# Fitting a nanobody to an ASCH domain

A glycine sits near the end of a helix on our target, an ASCH domain-containing protein from Phyllobacteriaceae. With no side chain, it leaves its backbone open to approach. The wider site mixes acidic and hydrophobic residues across helices, strands and loops.

Target sequence: MNAEVSRFWSRFRAAHPDAGSEPFDVFRVGDTDESADGGADLIVSGIKTATSSLPEELVDIGIPFPGALSVVIDGNARPRAVVETMQVSQTPFGEVDAMFAHDYGEWDRTLETWKARNGAHYRAVCEGLGLEWHEQRELICERFKVVFSDTAHHAPSRSMSHG

Starting nanobody: EVQLAESGGGLVEPGGSLRLSCAASGRISPLYVLGWGRQAPGKQRELVATITYGGKTKYVDSVKGRFTISRDNAKNTVYLQMNSLKPEDTAVYYCNAFRLDRHSYDRESWGQGTQVTVSS

The predicted pose of the binder on its target:
Amino acid sequence: MNAEVSRFWSRFRAAHPDAGSEPFDVFRVGDTDESADGGADLIVSGIKTATSSLPEELVDIGIPFPGALSVVIDGNARPRAVVETMQVSQTPFGEVDAMFAHDYGEWDRTLETWKARNGAHYRAVCEGLGLEWHEQRELICERFKVVFSDTAHHAPSRSMSHG
Amino acid sequence: EVQLAESGGGLVEPGGSLRLSCAASGRISPLYVLGWGRQAPGKQRELVATITYGGKTKYVDSVKGRFTISRDNAKNTVYLQMNSLKPEDTAVYYCNAFRLDRHSYDRESWGQGTQVTVSS
Repeated sequence: MNAEVSRFWSRFRAAHPDAGSEPFDVFRVGDTDESADGGADLIVSGIKTATSSLPEELVDIGIPFPGALSVVIDGNARPRAVVETMQVSQTPFGEVDAMFAHDYGEWDRTLETWKARNGAHYRAVCEGLGLEWHEQRELICERFKVVFSDTAHHAPSRSMSHG
Repeated sequence: EVQLAESGGGLVEPGGSLRLSCAASGRISPLYVLGWGRQAPGKQRELVATITYGGKTKYVDSVKGRFTISRDNAKNTVYLQMNSLKPEDTAVYYCNAFRLDRHSYDRESWGQGTQVTVSS
């Protein structure tokens, strides 16, 4: 956990004394630094309130649970928010519905695009691990909300935080 | 957090062979793909070979049939066997590790590099 994330977490803990010494996870949304800036914006703005993973993607951090607190970072590894996991479910890839794709909040928010983009990603993960991909593979589907953001301290003078 | 240490570079005549090694330290999970990139003078660094935890390999066309990547998961080590070397293979070769899970902020690491020079 970098020093900036550590300081951000400490500020969060000052207002939330029951939080642990470390977040459950520190993560970003997006494959590039630029797309990760946009991904953090989607979460901070409340457009993205859901995410999904293969269980195999979570072997290093564990499966999230209701009440888990995680830090979202942008493309420069700067902390943007603390999110709280509200709901976790297991859903086969092929049974994900349009409401989940909408709340996933990325791309055009349609099920068709969600399946195309995430299907390609999960197939690549399975292939990299030597596993067979199929649409009955269960996903860990998570819903979350922003419980802390740093709008006053990290806002640049040209403010990109109103949006 | 993954630290990468390359070895095995050097000067070799055209047609010769070199074997590069890279030791990865720190926490290595099956989610890491290991690889080798190179940066020739005046060019951008680019991956030339990768290998997954499960043993699946990929190569750029310019090295297929001449280079072989392998990994030892127990030792967290990746190797590049380079045969039939050509002057255009001259570059700094870098060990690479990147994660398959797209949400990790520590997705990619590069080593310090080792020079390979193929001189006629």

Every structure and binding outcome here is a computed prediction, with nothing measured in the lab. Numbering is sequential along each chain, and residues belong to the nanobody unless marked as the target's. Each round edits the running best in its binding loops, CDR1, CDR2 or CDR3.

## Round 1

Problem: Would R99->S + L100->I tighten or loosen the grip on the target?

Solution: Loosen it greatly, the prediction says. In CDR3, R99 forms a salt bridge with target D60, while L100 rests against target V125, G128 and L129. The variant has no reliable pose, so its contacts cannot explain the loss. The starting design stays.

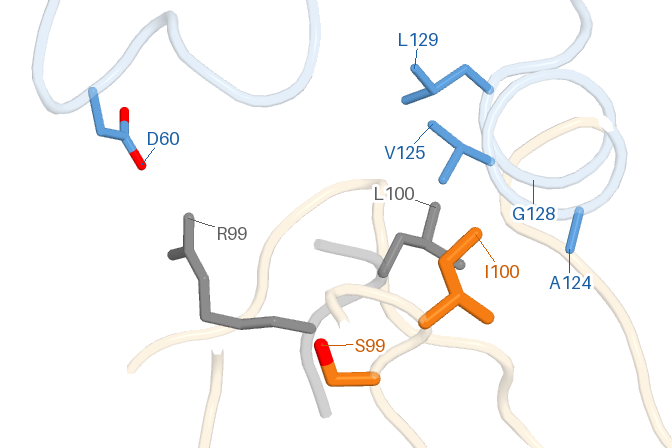
R99->S + L100->I, with old side chains gray, new ones orange, and target residues, including D60, V125 and L129, blue. Only one of the repeated predictions is pictured each time, with dashes for its possible hydrogen bonds; the text goes by what most predictions agree on, which may be fewer bonds.

## Round 2

Problem: Where does Y53->Q + S104->R land relative to the running best?

Solution: Above it in predicted binding, and both edits carry forward. S104 only grazes target R28, whereas R104 makes a salt bridge with target D25 and hydrogen-bonds to the backbone of target V26. Y105 also gains contact with target A77. In CDR2, Q53 loses the tyrosine's faint touch on target G128. The arginine looks the likelier contributor, though this round cannot separate the edits.

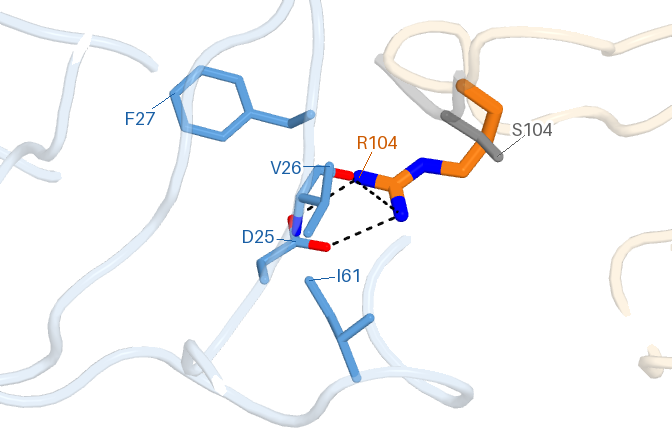
S104->R beside target D25, V26 and F27.

## Round 3

Problem: With R102->H + H103->Q, is binding tightened or loosened?

Solution: Loosened, by the look of the model. In CDR3, R102 hydrogen-bonds to target Y104 and N118. The shorter histidine loses those bonds, though it bonds to target H121 and touches target D31. Q103 loses the backbone bond to target R28, and Y105 leaves target A77. Either edit could be responsible.

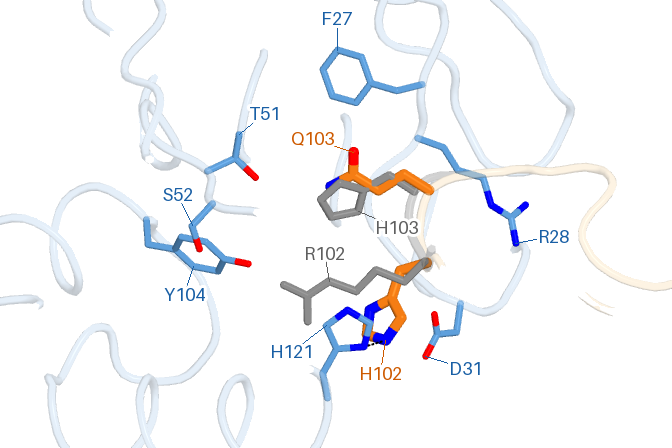
R102->H + H103->Q among target R28, D31, Y104 and H121.

## Round 4

Problem: Would T52->S + Q53->F tighten or loosen the grip?

Solution: Likely neither: predicted binding is about level, so the running best stays. Like the threonine, S52 sits against target G128, and it adds a hydrogen bond to that residue's backbone. F53 only brushes the same glycine.

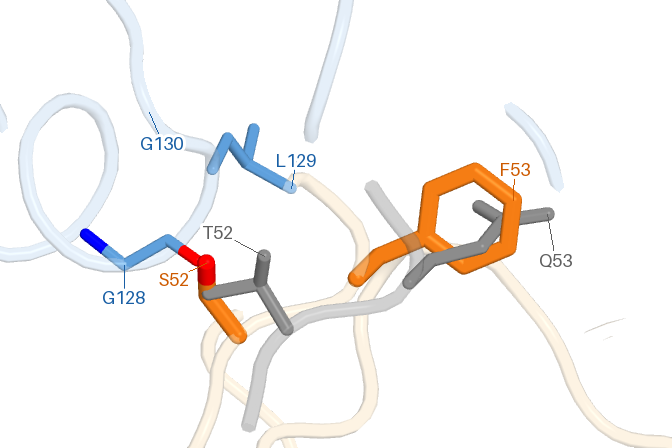
T52->S + Q53->F beside target G128, L129 and G130.

## Round 5

Problem: Where does H103->T + R104->I land against the running best?

Solution: Far below it, as computed, with no trustworthy pose. H103 and R104 normally hold target R28, V26 and D25. Isoleucine cannot form a salt bridge, a plausible cost, but the threonine may contribute too.

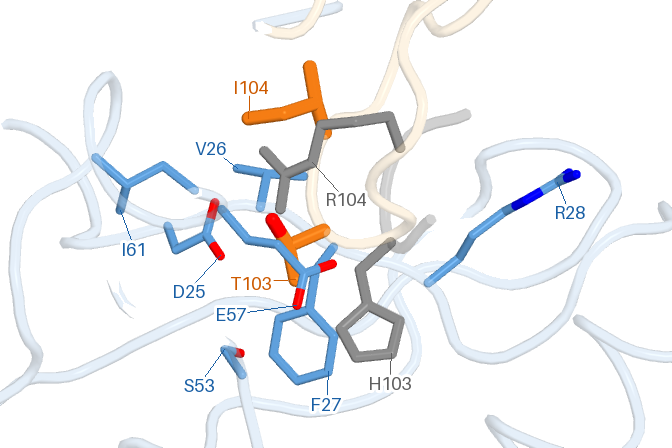
H103->T + R104->I near target D25, V26 and R28.

## Round 6

Problem: With Q53->F + R99->N, is binding tightened or loosened?

Solution: Tightened, according to the prediction, and both edits are kept. Where Q53 has no lasting contact, the backbone of F53 hydrogen-bonds to that of target G128. T52 and G54 also gain bonds to this glycine's backbone, and R102 gains one to target H121. Meanwhile N99 gives up the salt bridge to target D60, L100 eases off target G128 and L129, and D101 leaves target E57.

CDR2 seems to settle better on the helix end. Since F53 brings no gain alongside S52 in round 4, the phenylalanine cannot simply take the credit.

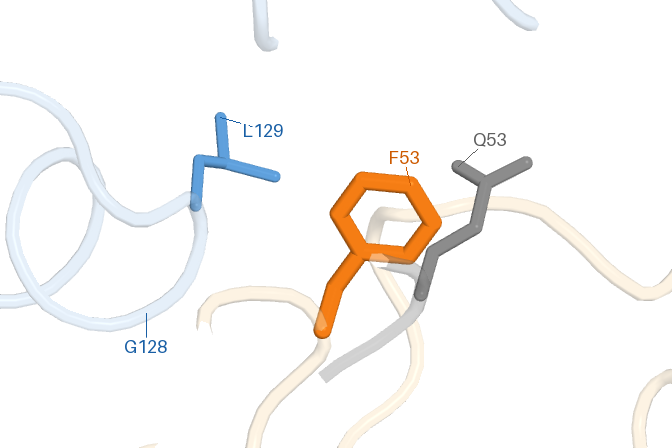
Q53->F beside target G128 and L129.

## Round 7

Problem: Would R104->S tighten or loosen the grip?

Solution: Loosen it sharply, in the model. Serine loses the links to target D25 and V26. Elsewhere, S29, L31 and Y105 lose target D60, V59 and N76 respectively, and D101 ends up near the like charge of target E57. This lone reversal isolates the arginine, whose reach and positive charge appear to steady the wider interface.

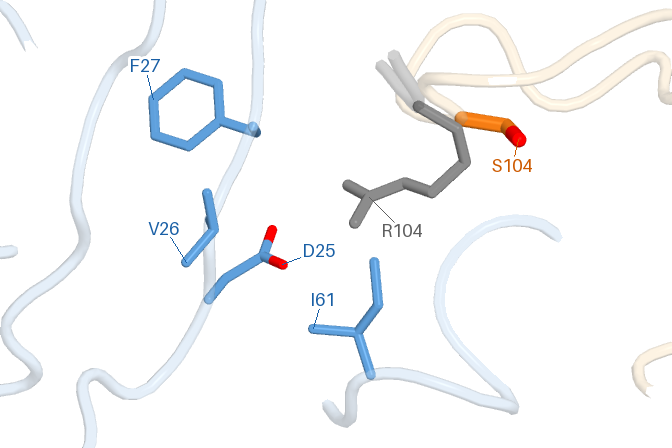
R104->S beside target D25, V26 and F27.

## Round 8

Problem: Where does L31->I + R104->Y land relative to the running best?

Solution: Far below it in predicted binding, without a dependable pose. L31 in CDR1 normally nestles against target E57, V59 and L129. Losing R104 could explain the drop by itself, so we learn little about the isoleucine.

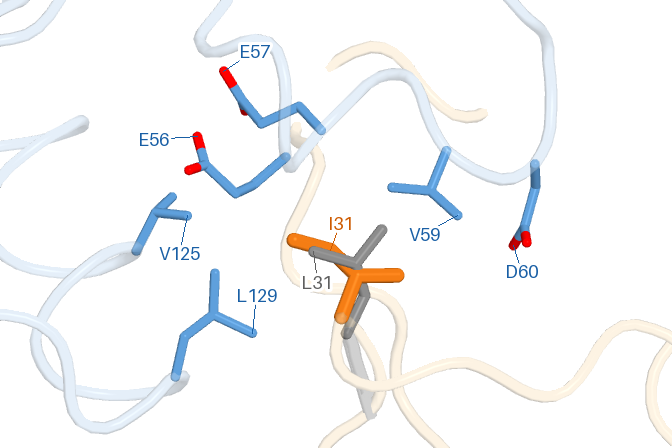
L31->I among target E57, V59 and L129.

## Round 9

Problem: With F53->P + Y105->L, is binding tightened or loosened?

Solution: Much loosened, judging by the model, which cannot place the variant with confidence. Proline restricts the backbone and lacks an amide hydrogen, which may upset the bond from position 53 to target G128. Leucine, in turn, may not cover target R28, I73, N76 and A77 as the broad ring of Y105 does.

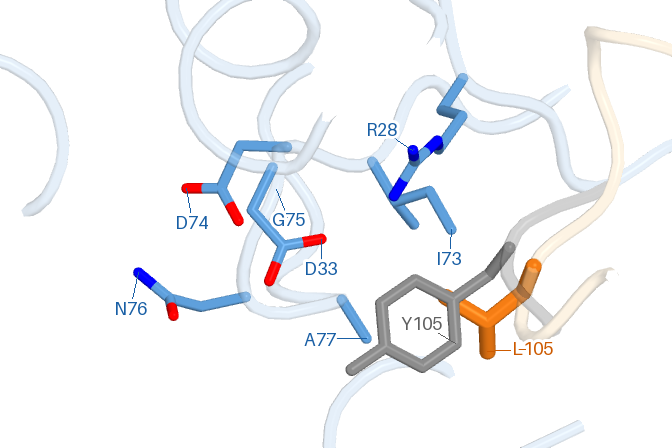
Y105->L among target R28, I73, N76 and A77.

## Round 10

Problem: Would R102->K tighten or loosen the grip?

Solution: Loosen it, as modelled. Lysine keeps the positive charge and still leans on target H121, but the hydrogen bonds to target Y104, N118 and H121 vanish. This spot seems to need arginine's branched, donor-rich tip, which charge alone cannot replace.

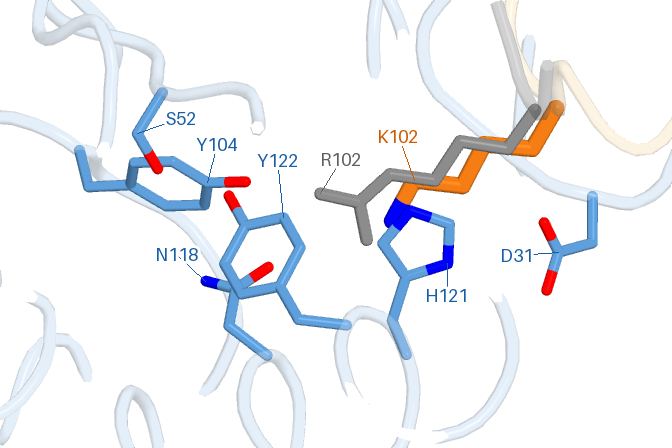
R102->K among target Y104, N118 and H121.

## Round 11

Problem: Where does L31->G + R104->H land against the running best?

Solution: Far below it, and no convincing complex is predicted. Glycine removes the side chain that meets target E57, V59 and L129. Histidine, shorter than arginine and mostly neutral, is probably a poor partner for target D25.

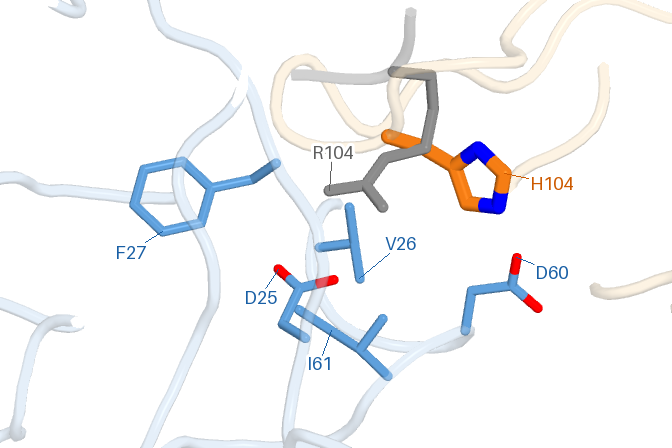
R104->H near target D25, V26 and D60.

## Round 12

Problem: With L100->I, is binding tightened or loosened?

Solution: Tightened, by the look of the prediction, and the edit joins the running best. L100 by now only skims target H121 and G128, and I100 only skims target V125, so the contacts do not explain the gain. The same edit is part of a large loss in round 1, with a partner edit and a different background.

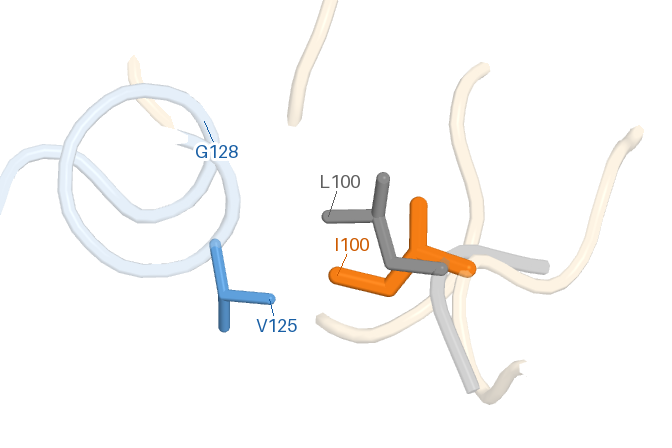
L100->I beside target V125 and G128.

## Round 13

Problem: Would L31->A + K56->Y tighten or loosen the grip?

Solution: Loosen it, the model suggests. Alanine trades leucine's packing against target E57 and V59 for glancing contact with target V59 and D60. In CDR2, Y56 lies along target G128, L129 and G130 but forfeits lysine's salt bridge to target E127. T52 and G54 lose their bonds to target G128. New packing by P30, T52 and I100 apparently does not compensate.

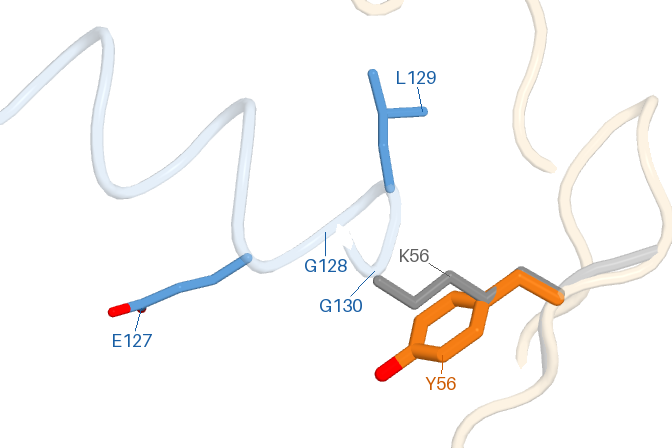
K56->Y beside target E127 through G130, with the old binder laid onto the new pose.

## Round 14

Problem: Where does T52->H + F53->L land relative to the running best?

Solution: Far below it in the prediction, with the pose left uncertain. Both original residues bond to the backbone of target G128. A bulky histidine might crowd that close approach, though the leucine's share is unknown.

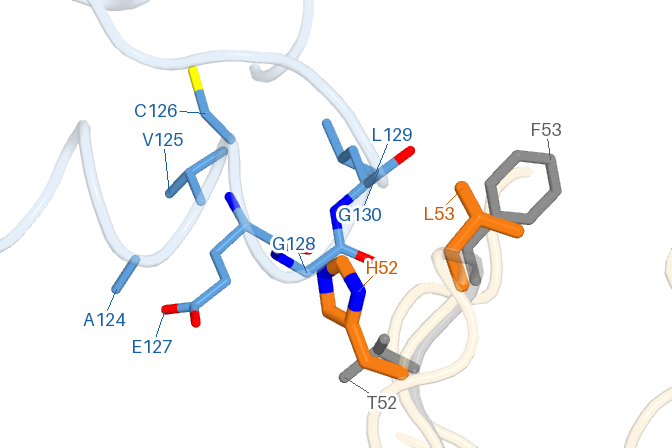
T52->H + F53->L near target E127, G128 and L129, with the variant laid onto the earlier design's pose.

## Round 15

Problem: With S29->I + L31->I, is binding tightened or loosened?

Solution: Greatly loosened, as computed. I29 lacks serine's hydroxyl and loses the hydrogen bond to target D60. I31 merely grazes target E56 and V59, without leucine's packing. R27 picks up a salt bridge to target D60 and I28 meets target V59, suggesting that CDR1 shifts into a less favorable fit.

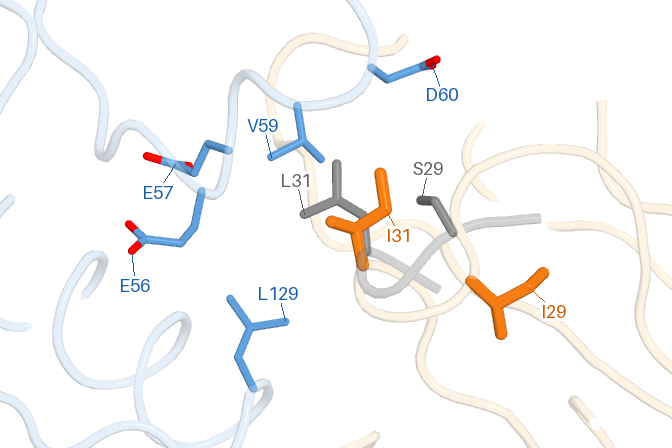
S29->I + L31->I near target E56, V59 and D60.

## Round 16

Problem: Would R104->H tighten or loosen the grip?

Solution: Loosen it severely, the model predicts, with no credible pose. Histidine is thus damaging even without the glycine edit of round 11. Like serine, it probably lacks the length and charge to engage target D25 and V26.

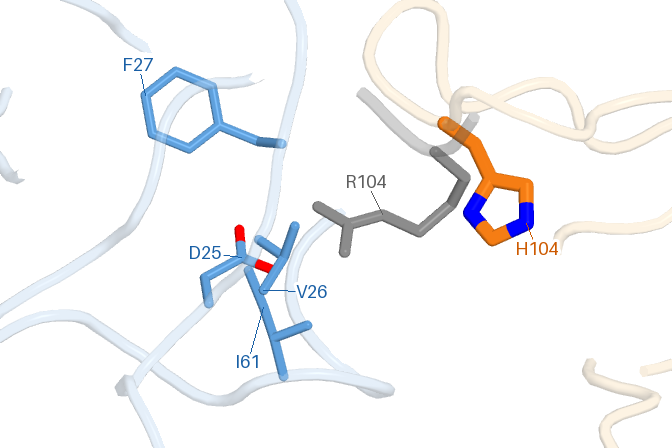
R104->H beside target D25, V26 and F27.

## What this target wants

The overall best comes from round 12 and carries Y53->F + R99->N + L100->I + S104->R. Its interface is modelled with confidence, and it is predicted to bind far better than the start.

Final sequence: EVQLAESGGGLVEPGGSLRLSCAASGRISPLYVLGWGRQAPGKQRELVATITFGGKTKYVDSVKGRFTISRDNAKNTVYLQMNSLKPEDTAVYYCNAFNIDRHRYDRESWGQGTQVTVSS

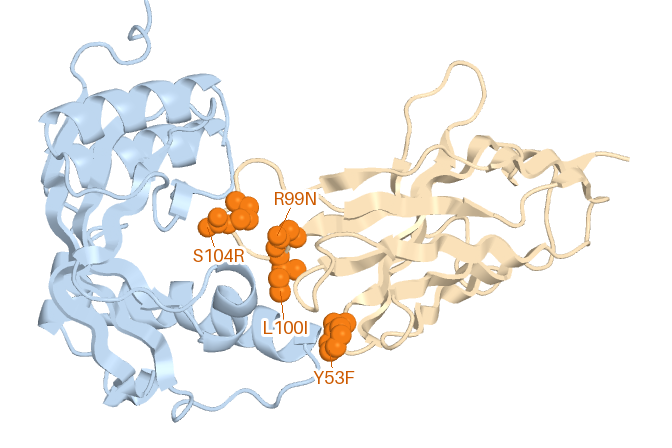
The final complex, with the target pale blue, the binder pale orange and side chains that differ from the start as orange spheres.

The predictions most clearly favor arginines in CDR3: R104 for target D25 and V26, and R102 for target Y104, N118 and H121. They also prefer isoleucine to leucine at position 100, for reasons unclear, and can do without a salt bridge at position 99.

Paired edits give less certain guidance. The favored design fits T52, F53 and G54 closely to the backbone of target G128, with positive K56 meeting target E127. It keeps small, polar S29 at target D60, hydrophobic L31 on target E57 and V59, the H103 backbone at target R28, and aromatic Y105 around target I73.

The predictions argue against replacing either arginine, even with lysine at position 102. More tentatively, they discourage bulk at position 52, proline at 53, and a smaller or differently branched side chain at 31.